Target, the bacterial phosphoribosylformylglycinamidine synthase subunit PurS: MKKVTVAVALRESILDPQGVAVKGGLVQLGFAGVEEVRIGKRIELLVADETTDAMIHEMCQKLLVNTVMEDYRFDVEEVTTA

Starting minibinder: SSEEIRRAMEALFAAFEERAGELTDPKFRAAFRRFLRLNREFLERTFREEPDNPTILSIRLQTAAEDMRDYFDELLAMQ

Co-folded model of the target and the binder:
């Protein structure tokens, strides 16, 4: 099996109000060096070993990601299931 | 059907456009309207590319609805 981890976030040019709020909270707690916070989605898939990177890109583009306004990247690792 | 989903989409966006007036900061109102426009663009592309797939259309509409609601709520809270 393969474990695929997809990280999805709004494109840099799009305001992220949740990120702004979290940044404000961190600064209020005393972490004054925080310059930017972006909040995204983590999607984890367990897929068959024959699943290719091209197929994973297709899953992202067809369903998992709003490609008009979001960027994504993914990592793949081999996993052993009992 | 795809036609029912399109009607639901139009109603959803009309409702959020009306609610944009609750955002008194003009920068927040503009950001929200841009967010709505980008989500509509994605859904319109979905209708062109997957015209006979009501399951994908429905999932994407529901996701957009949740995202727009969360975005709006966070903007409103910042006021």
């Amino acid at each position: 099996m393969k474990k695929v981890t997809v990280a999805v976030a709004l494109r840099e040019s799009i305001l992220d109000p949740q990120g702004v709020a979290v940044k404000g909270g961190l600064v209020q707690l005393g972490f004054a060096g925080v310059e930017e916070v972006r909040i995204g989605k983590r999607i984890e898939l367990l897929v068959a070993d024959e699943t290719t990177d091209a197929m994973i890109h297709e899953m992202c583009q067809k369903l998992l990601v709003n490609t008009v306004m979001e960027d994504y990247r993914f990592d793949v690792e081999e996993v052993t299931t009992a | 059907s795809s036609e029912e989903i399109r009607r639901a989409m139009e109603a959803l966006f009309a409702a959020f456009e009306e609610r944009a007036g609750e955002l008194t900061d003009p920068k927040f109102r503009a950001a929200f309207r841009r967010f709505l426009r980008l989500n509509r663009e994605f859904l319109e592309r979905t209708f062109r590319e997957e015209p006979d797939n009501p399951t994908i259309l429905s999932i994407r509409l529901q996701t957009a609805a949740e995202d727009m609601r969360d975005y709006f709520d966070e903007l409103l809270a910042m006021q």

The binder meets PurS with its second and third helices. Helix 2 lies against target L10 and the loop from N66 to M69. Helix 3 runs from target Q61, K62 and L63, past the strand residue K41, to L15 and the helix beginning at P17.

All structures here are computed, and every ranking is a model's prediction of binding, not a measurement. Each variant is built on the incumbent, the best design so far, and compared with it. Replacements always refer to the binder.

## Position 35

What does F35Y do? The variant ranks about level with the starting design, which remains the incumbent. In helix 2, tyrosine rests against target L10 and M69 just as phenylalanine does, so the added hydroxyl seems to be tolerated without contributing.

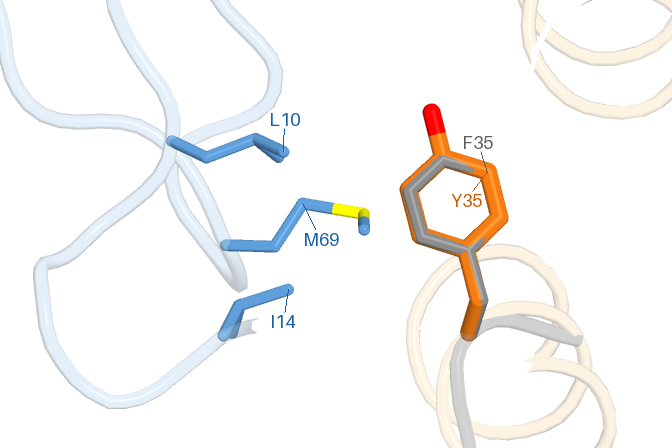
F35Y beside target L10, I14 and M69, with the old side chain gray, the new one orange and target residues blue. Only one of the repeated predictions is pictured each time, with dashes for its possible hydrogen bonds; only those that persist from model to model count as bonds in the text.

## Positions 35, 45 and 74

What if F35Y comes with two charge reversals, as F35Y/R45E/E74K? This ranks worse and is dropped. Binder R45 donates a hydrogen bond to target T67, whereas glutamate only grazes T67 and V68. In helix 3, K74 keeps target Q18 but loses P17. Y35 leaves target L10, and the salt bridge from binder D67 to target K41 disappears, though some contacts form elsewhere. Since F35Y alone is neutral, one or both reversals are the likely cause.

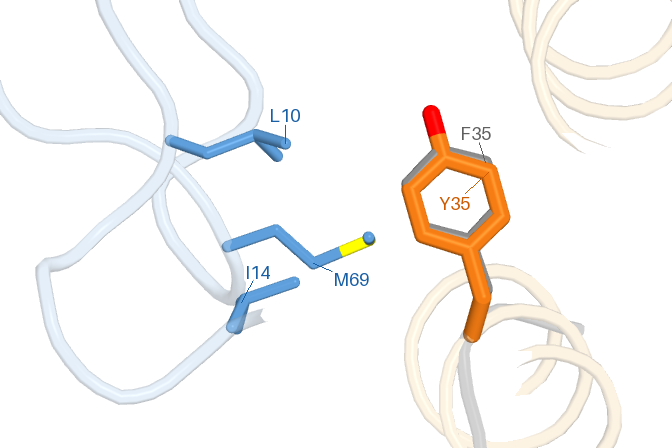
F35Y with target L10, I14 and M69.

## Position 74

How does E74Y fare? It ranks better and becomes the incumbent. Glutamate lies against target P17 and Q18, and tyrosine keeps both while reaching A21. An aromatic ring plausibly covers this largely nonpolar helix surface better than a carboxylate, which prefers water. Farther along the interface, binder R60 also settles against target L63.

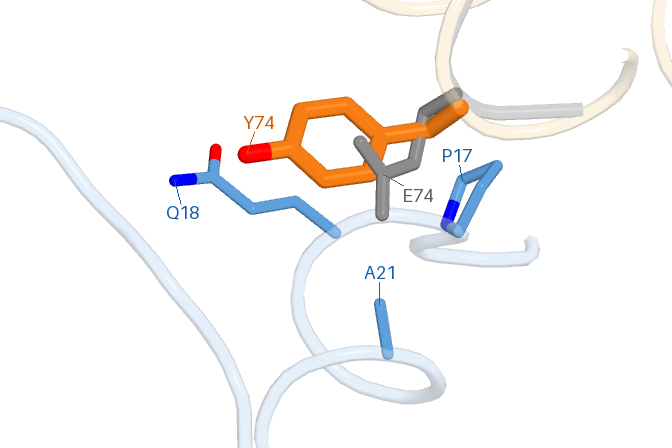
E74Y with target P17, Q18 and A21.

## Positions 1, 42 and 63

What comes of S1G/F42L/T63R? The variant ranks worse, so none of it is kept. Position 1 has no lasting target contact either way, and L42 touches target N66 and V68 as phenylalanine does. Binder T63 only brushes target K41. Arginine there gains a hydrogen bond to the backbone of target L64 but puts positive charge next to K41. That repulsion is a plausible cause, though it is not isolated, and binder F35 also loses target L10.

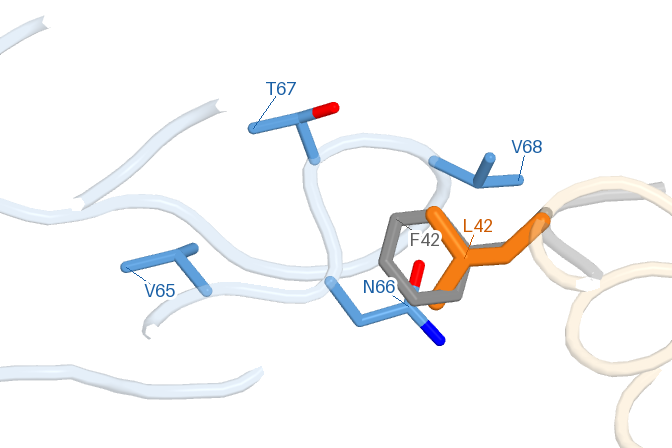
F42L with target V65, N66, T67 and V68.

## Positions 34, 42 and 59

What about R34Y/F42V/I59V? It ranks far worse and is discarded. In the incumbent, R34 hydrogen-bonds to the backbone of target S13, F42 covers N66 and V68, and I59 touches L63. The model cannot place the variant reliably, so there are no new contacts to compare. Two shortened nonpolar side chains may leave gaps, but the blame cannot be apportioned.

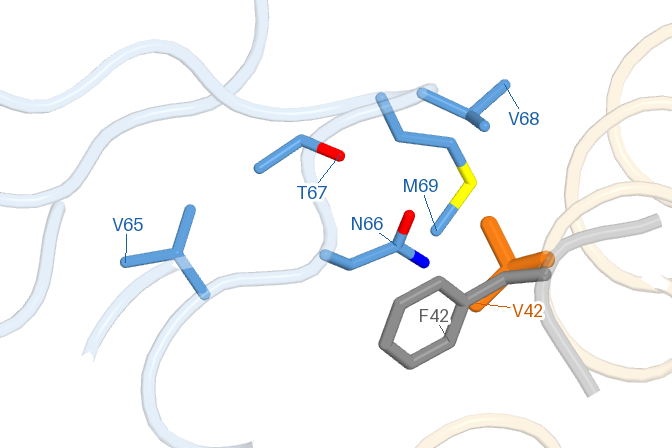
F42V with target V65, N66, T67, V68 and M69.

## Position 78

Does M78L change anything? The ranking stays about the same, and the incumbent stands. Near the end of helix 3, leucine retains methionine's contacts with target P17 and V20 and adds A21, while binder R60 stops resting on target K62 and L63. Either nonpolar side chain appears to suit this patch.

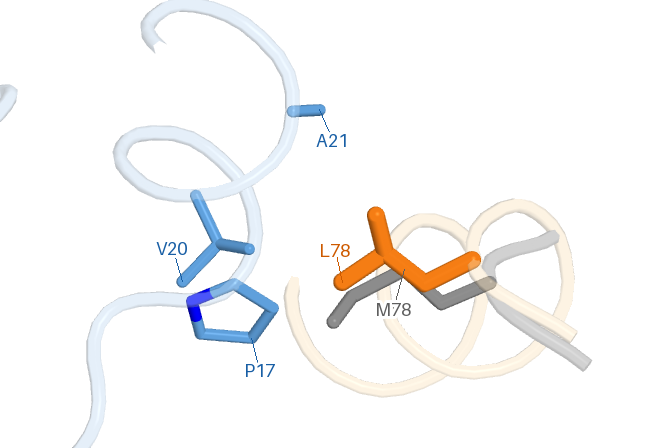
M78L with target P17, V20 and A21.

## Positions 42, 74 and 78

How does F42L/Y74A/M78L compare? The combination ranks better, and all three replacements are carried forward. L42 holds target N66 and V68. A74 keeps P17 and Q18 but gives up A21, which L78 now reaches. Binder F28 gains target L15, and binder R60 adds hydrogen bonds to the backbone of target L63 and V65. The binder may be seating itself a little differently, but no single replacement can take the credit. Evidently this design can do without a ring at 74.

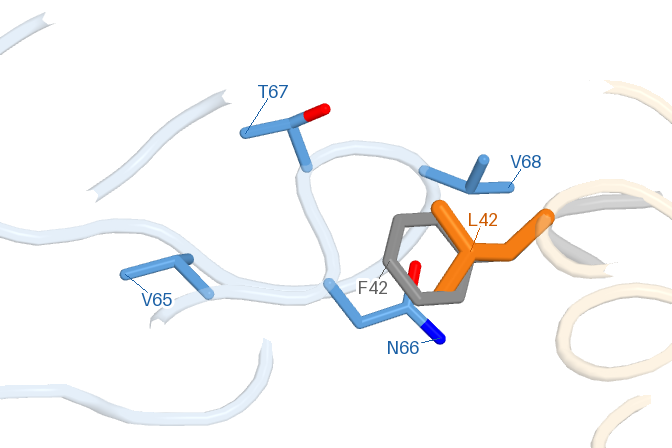
F42L against target V65, N66, T67 and V68.

## Positions 11, 28 and 47

What is the effect of A11R/F28Y/F47A? It ranks much like the incumbent, which is retained. Positions 11, in helix 1, and 47, in helix 2, make no steady target contact before or after, and Y28 touches target L15 as F28 does. Binder R60 loses its hydrogen bonds to the backbone of target K62 and L63 at no evident net cost.

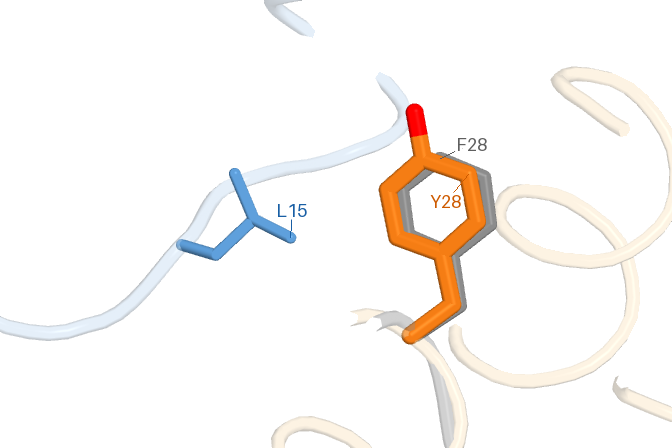
F28Y with target L15.

## Positions 34 and 74

Where does R34L/A74W land? It ranks better and takes over as the incumbent. L34 gives up arginine's hydrogen bond to the backbone of target S13 and makes no steady contact in return, so that bond appears dispensable. W74 keeps target P17 and Q18 and extends to A21, as tyrosine does. The broad indole ring is a tempting explanation, but the two replacements are not tested separately.

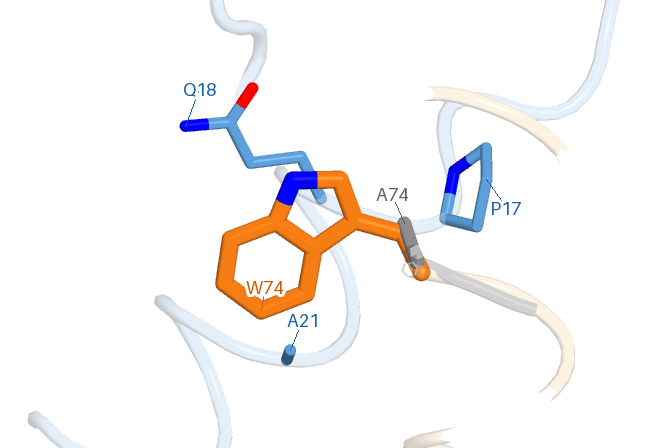
A74W with target P17, Q18 and A21.

## Positions 38, 41 and 63

What happens with L38V/E41M/T63S? The variant ranks far worse and is set aside. V38 still touches target V68 and M69, M41 touches V68 as glutamate does, and S63 loses a marginal contact with K41. Binder F35 leaves target L10, while binder N39 gains M69. These modest changes do not readily explain so large a drop, though valine is shorter than leucine and less suited to a helix.

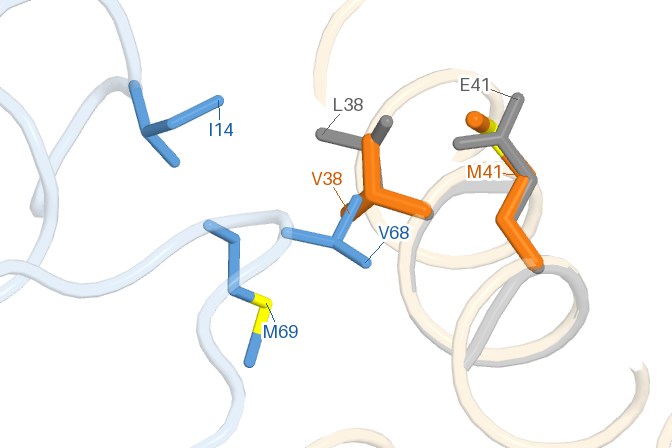
L38V and E41M with target I14, V68 and M69.

## Positions 38 and 74

And L38V/W74H? This too ranks far worse, leaving the incumbent in place. The smaller, more polar H74 keeps target P17 and Q18 but misses A21. V38 retains V68 and M69, and again F35 loses L10 while N39 gains M69. Two large drops share L38V and this same shift, suggesting that leucine helps seat helix 2, although L38V is never tried alone.

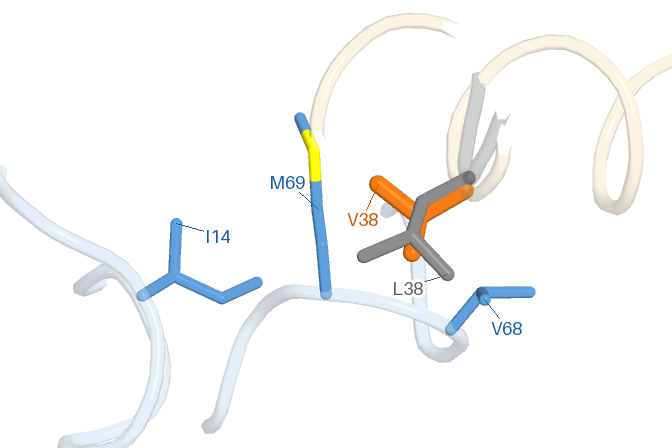
L38V with target I14, V68 and M69.

## Position 75

How does the same replacement fare in helix 3, as L75V? The ranking is essentially unchanged, and leucine stays. Both side chains touch target P17. Binder Y71, W74 and L78 also surround that proline, which may explain why a shorter side chain suffices here.

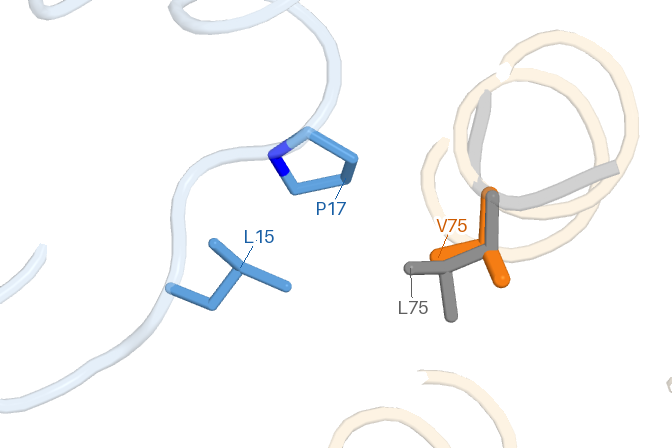
L75V with target L15 and P17.

## Positions 59 and 71

What does I59L/Y71L bring? It ranks far worse and is not adopted. No dependable binding arrangement emerges, so only the old contacts offer clues. I59 touches target L63, while Y71 lies against L15 and P17 and hydrogen-bonds to the L15 backbone. Leucine has neither the ring nor the hydroxyl, making Y71L the likelier culprit, though the altered branching at 59 could also matter.

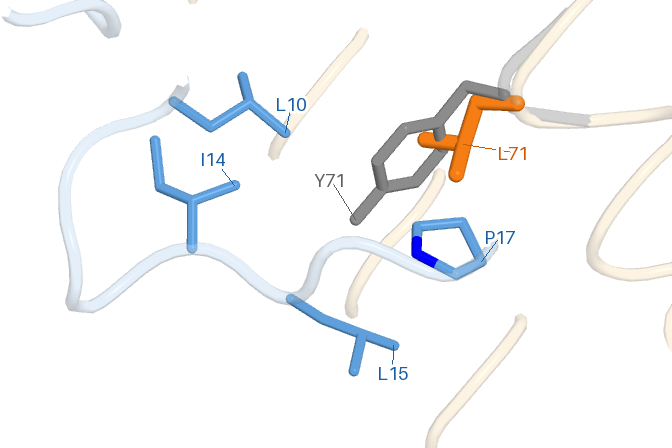
Y71L, with the variant laid onto the earlier design's pose, beside target L10, I14, L15 and P17.

## Positions 11, 42 and 74

How about A11R/L42M/W74A? The variant ranks about even with the incumbent and does not displace it. R11 has no steady target contact, and M42 covers target N66 and V68 as leucine does. A74 keeps only P17, losing Q18 and A21. Unless the other replacements compensate, tryptophan adds little here, which cautions against crediting it alone for the gain from R34L/A74W.

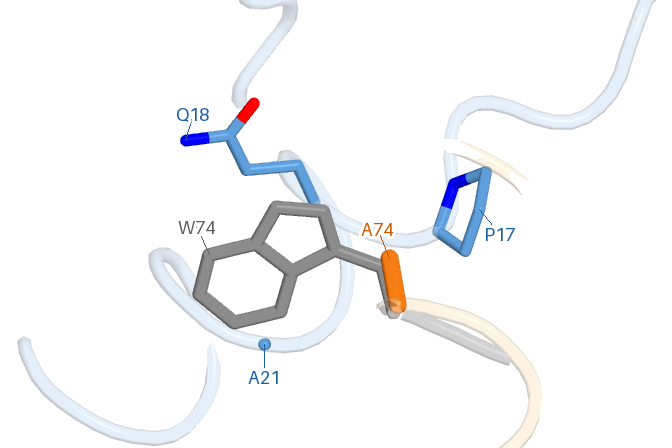
W74A with target P17, Q18 and A21.

## Position 60

What follows from R60Y? On its own it ranks far worse, so arginine is kept. R60 hydrogen-bonds to the backbone of target Q61, K62, L63 and V65, where a helix ends and turns into a loop. Tyrosine bonds to K62 and L63 and leans on both, but loses Q61 and V65. Helix ends expose carbonyl oxygens, and arginine's positive charge and multiple donors probably suit them far better than a lone hydroxyl.

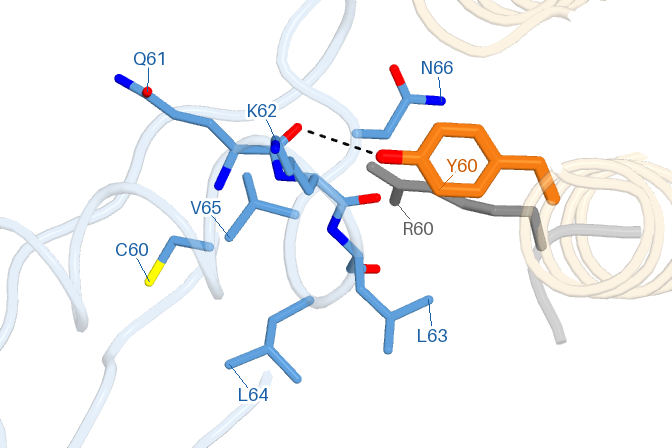
R60Y with the target segment from C60 to N66.

## Positions 67 and 71

What is the result of D67E/Y71L? It ranks far worse, and the incumbent holds. Binder D67 forms a salt bridge with target K41 while sitting near the like-charged target E70. Glutamate preserves the charge but lengthens the side chain. The model again cannot settle on a placement, so new contacts are unknown. Both variants carrying Y71L behave this way, pointing to the tyrosine as an anchor without isolating it.

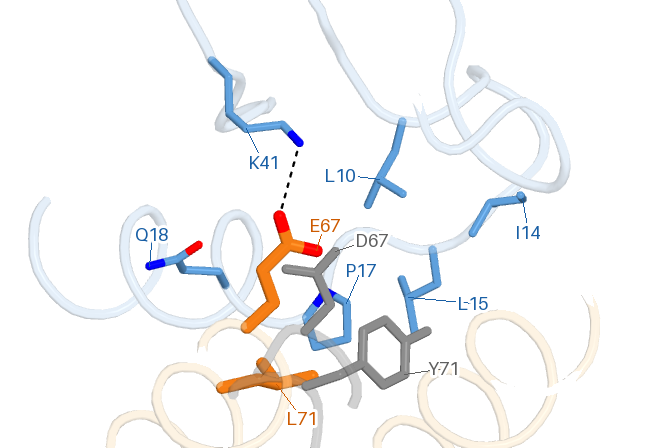
Y71L and D67E with target L10, I14, L15, P17, Q18 and K41.

## The design and the target's preferences

The best design overall is the incumbent established by R34L/A74W. It differs from the start by R34L/F42L/E74W/M78L, ranks far better, and has a confidently predicted interface.

Its sequence: SSEEIRRAMEALFAAFEERAGELTDPKFRAAFRLFLRLNRELLERTFREEPDNPTILSIRLQTAAEDMRDYFDWLLALQ

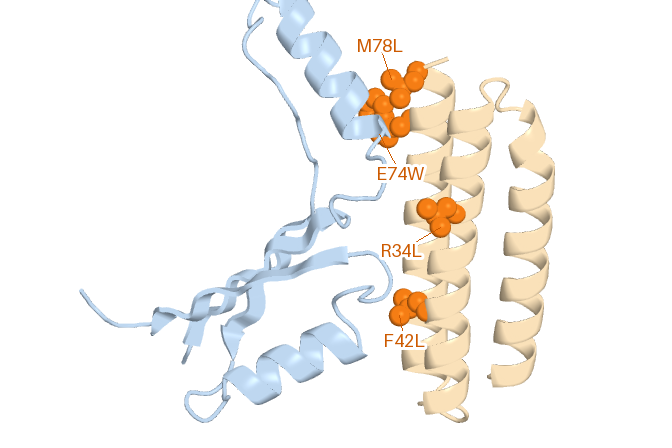
The whole final complex, with the target pale blue, the binder pale orange and side chains that differ from the start as orange spheres.

The predictions favor two helices that cover the target's nonpolar patches and hydrogen-bond to its exposed backbone. The clearest preference is arginine at binder 60, facing the target backbone from Q61 to V65. Tyrosine at 71, against target L15 and P17, and leucine at 38, against V68 and M69, also appear important, though that evidence comes from combined replacements.

Elsewhere the predictions allow more choice. Phenylalanine or tyrosine serves at binder 28 and 35, and leucine, methionine or phenylalanine at 42. Around target P17, they favor an uncharged residue at 74, whether aromatic or alanine, with leucine or valine at 75 and leucine or methionine at 78. Every incumbent retains binder N39, R45 and D67, which pair with target N66, T67 and K41, and I59 against target L63.

The predictions argue against tyrosine at 60. Less certainly, they disfavor leucine at 71, valine at 38, shortening 42 and 59 together, reversing the charges at 45 and 74 together, and placing a positive charge at binder 63 beside target K41.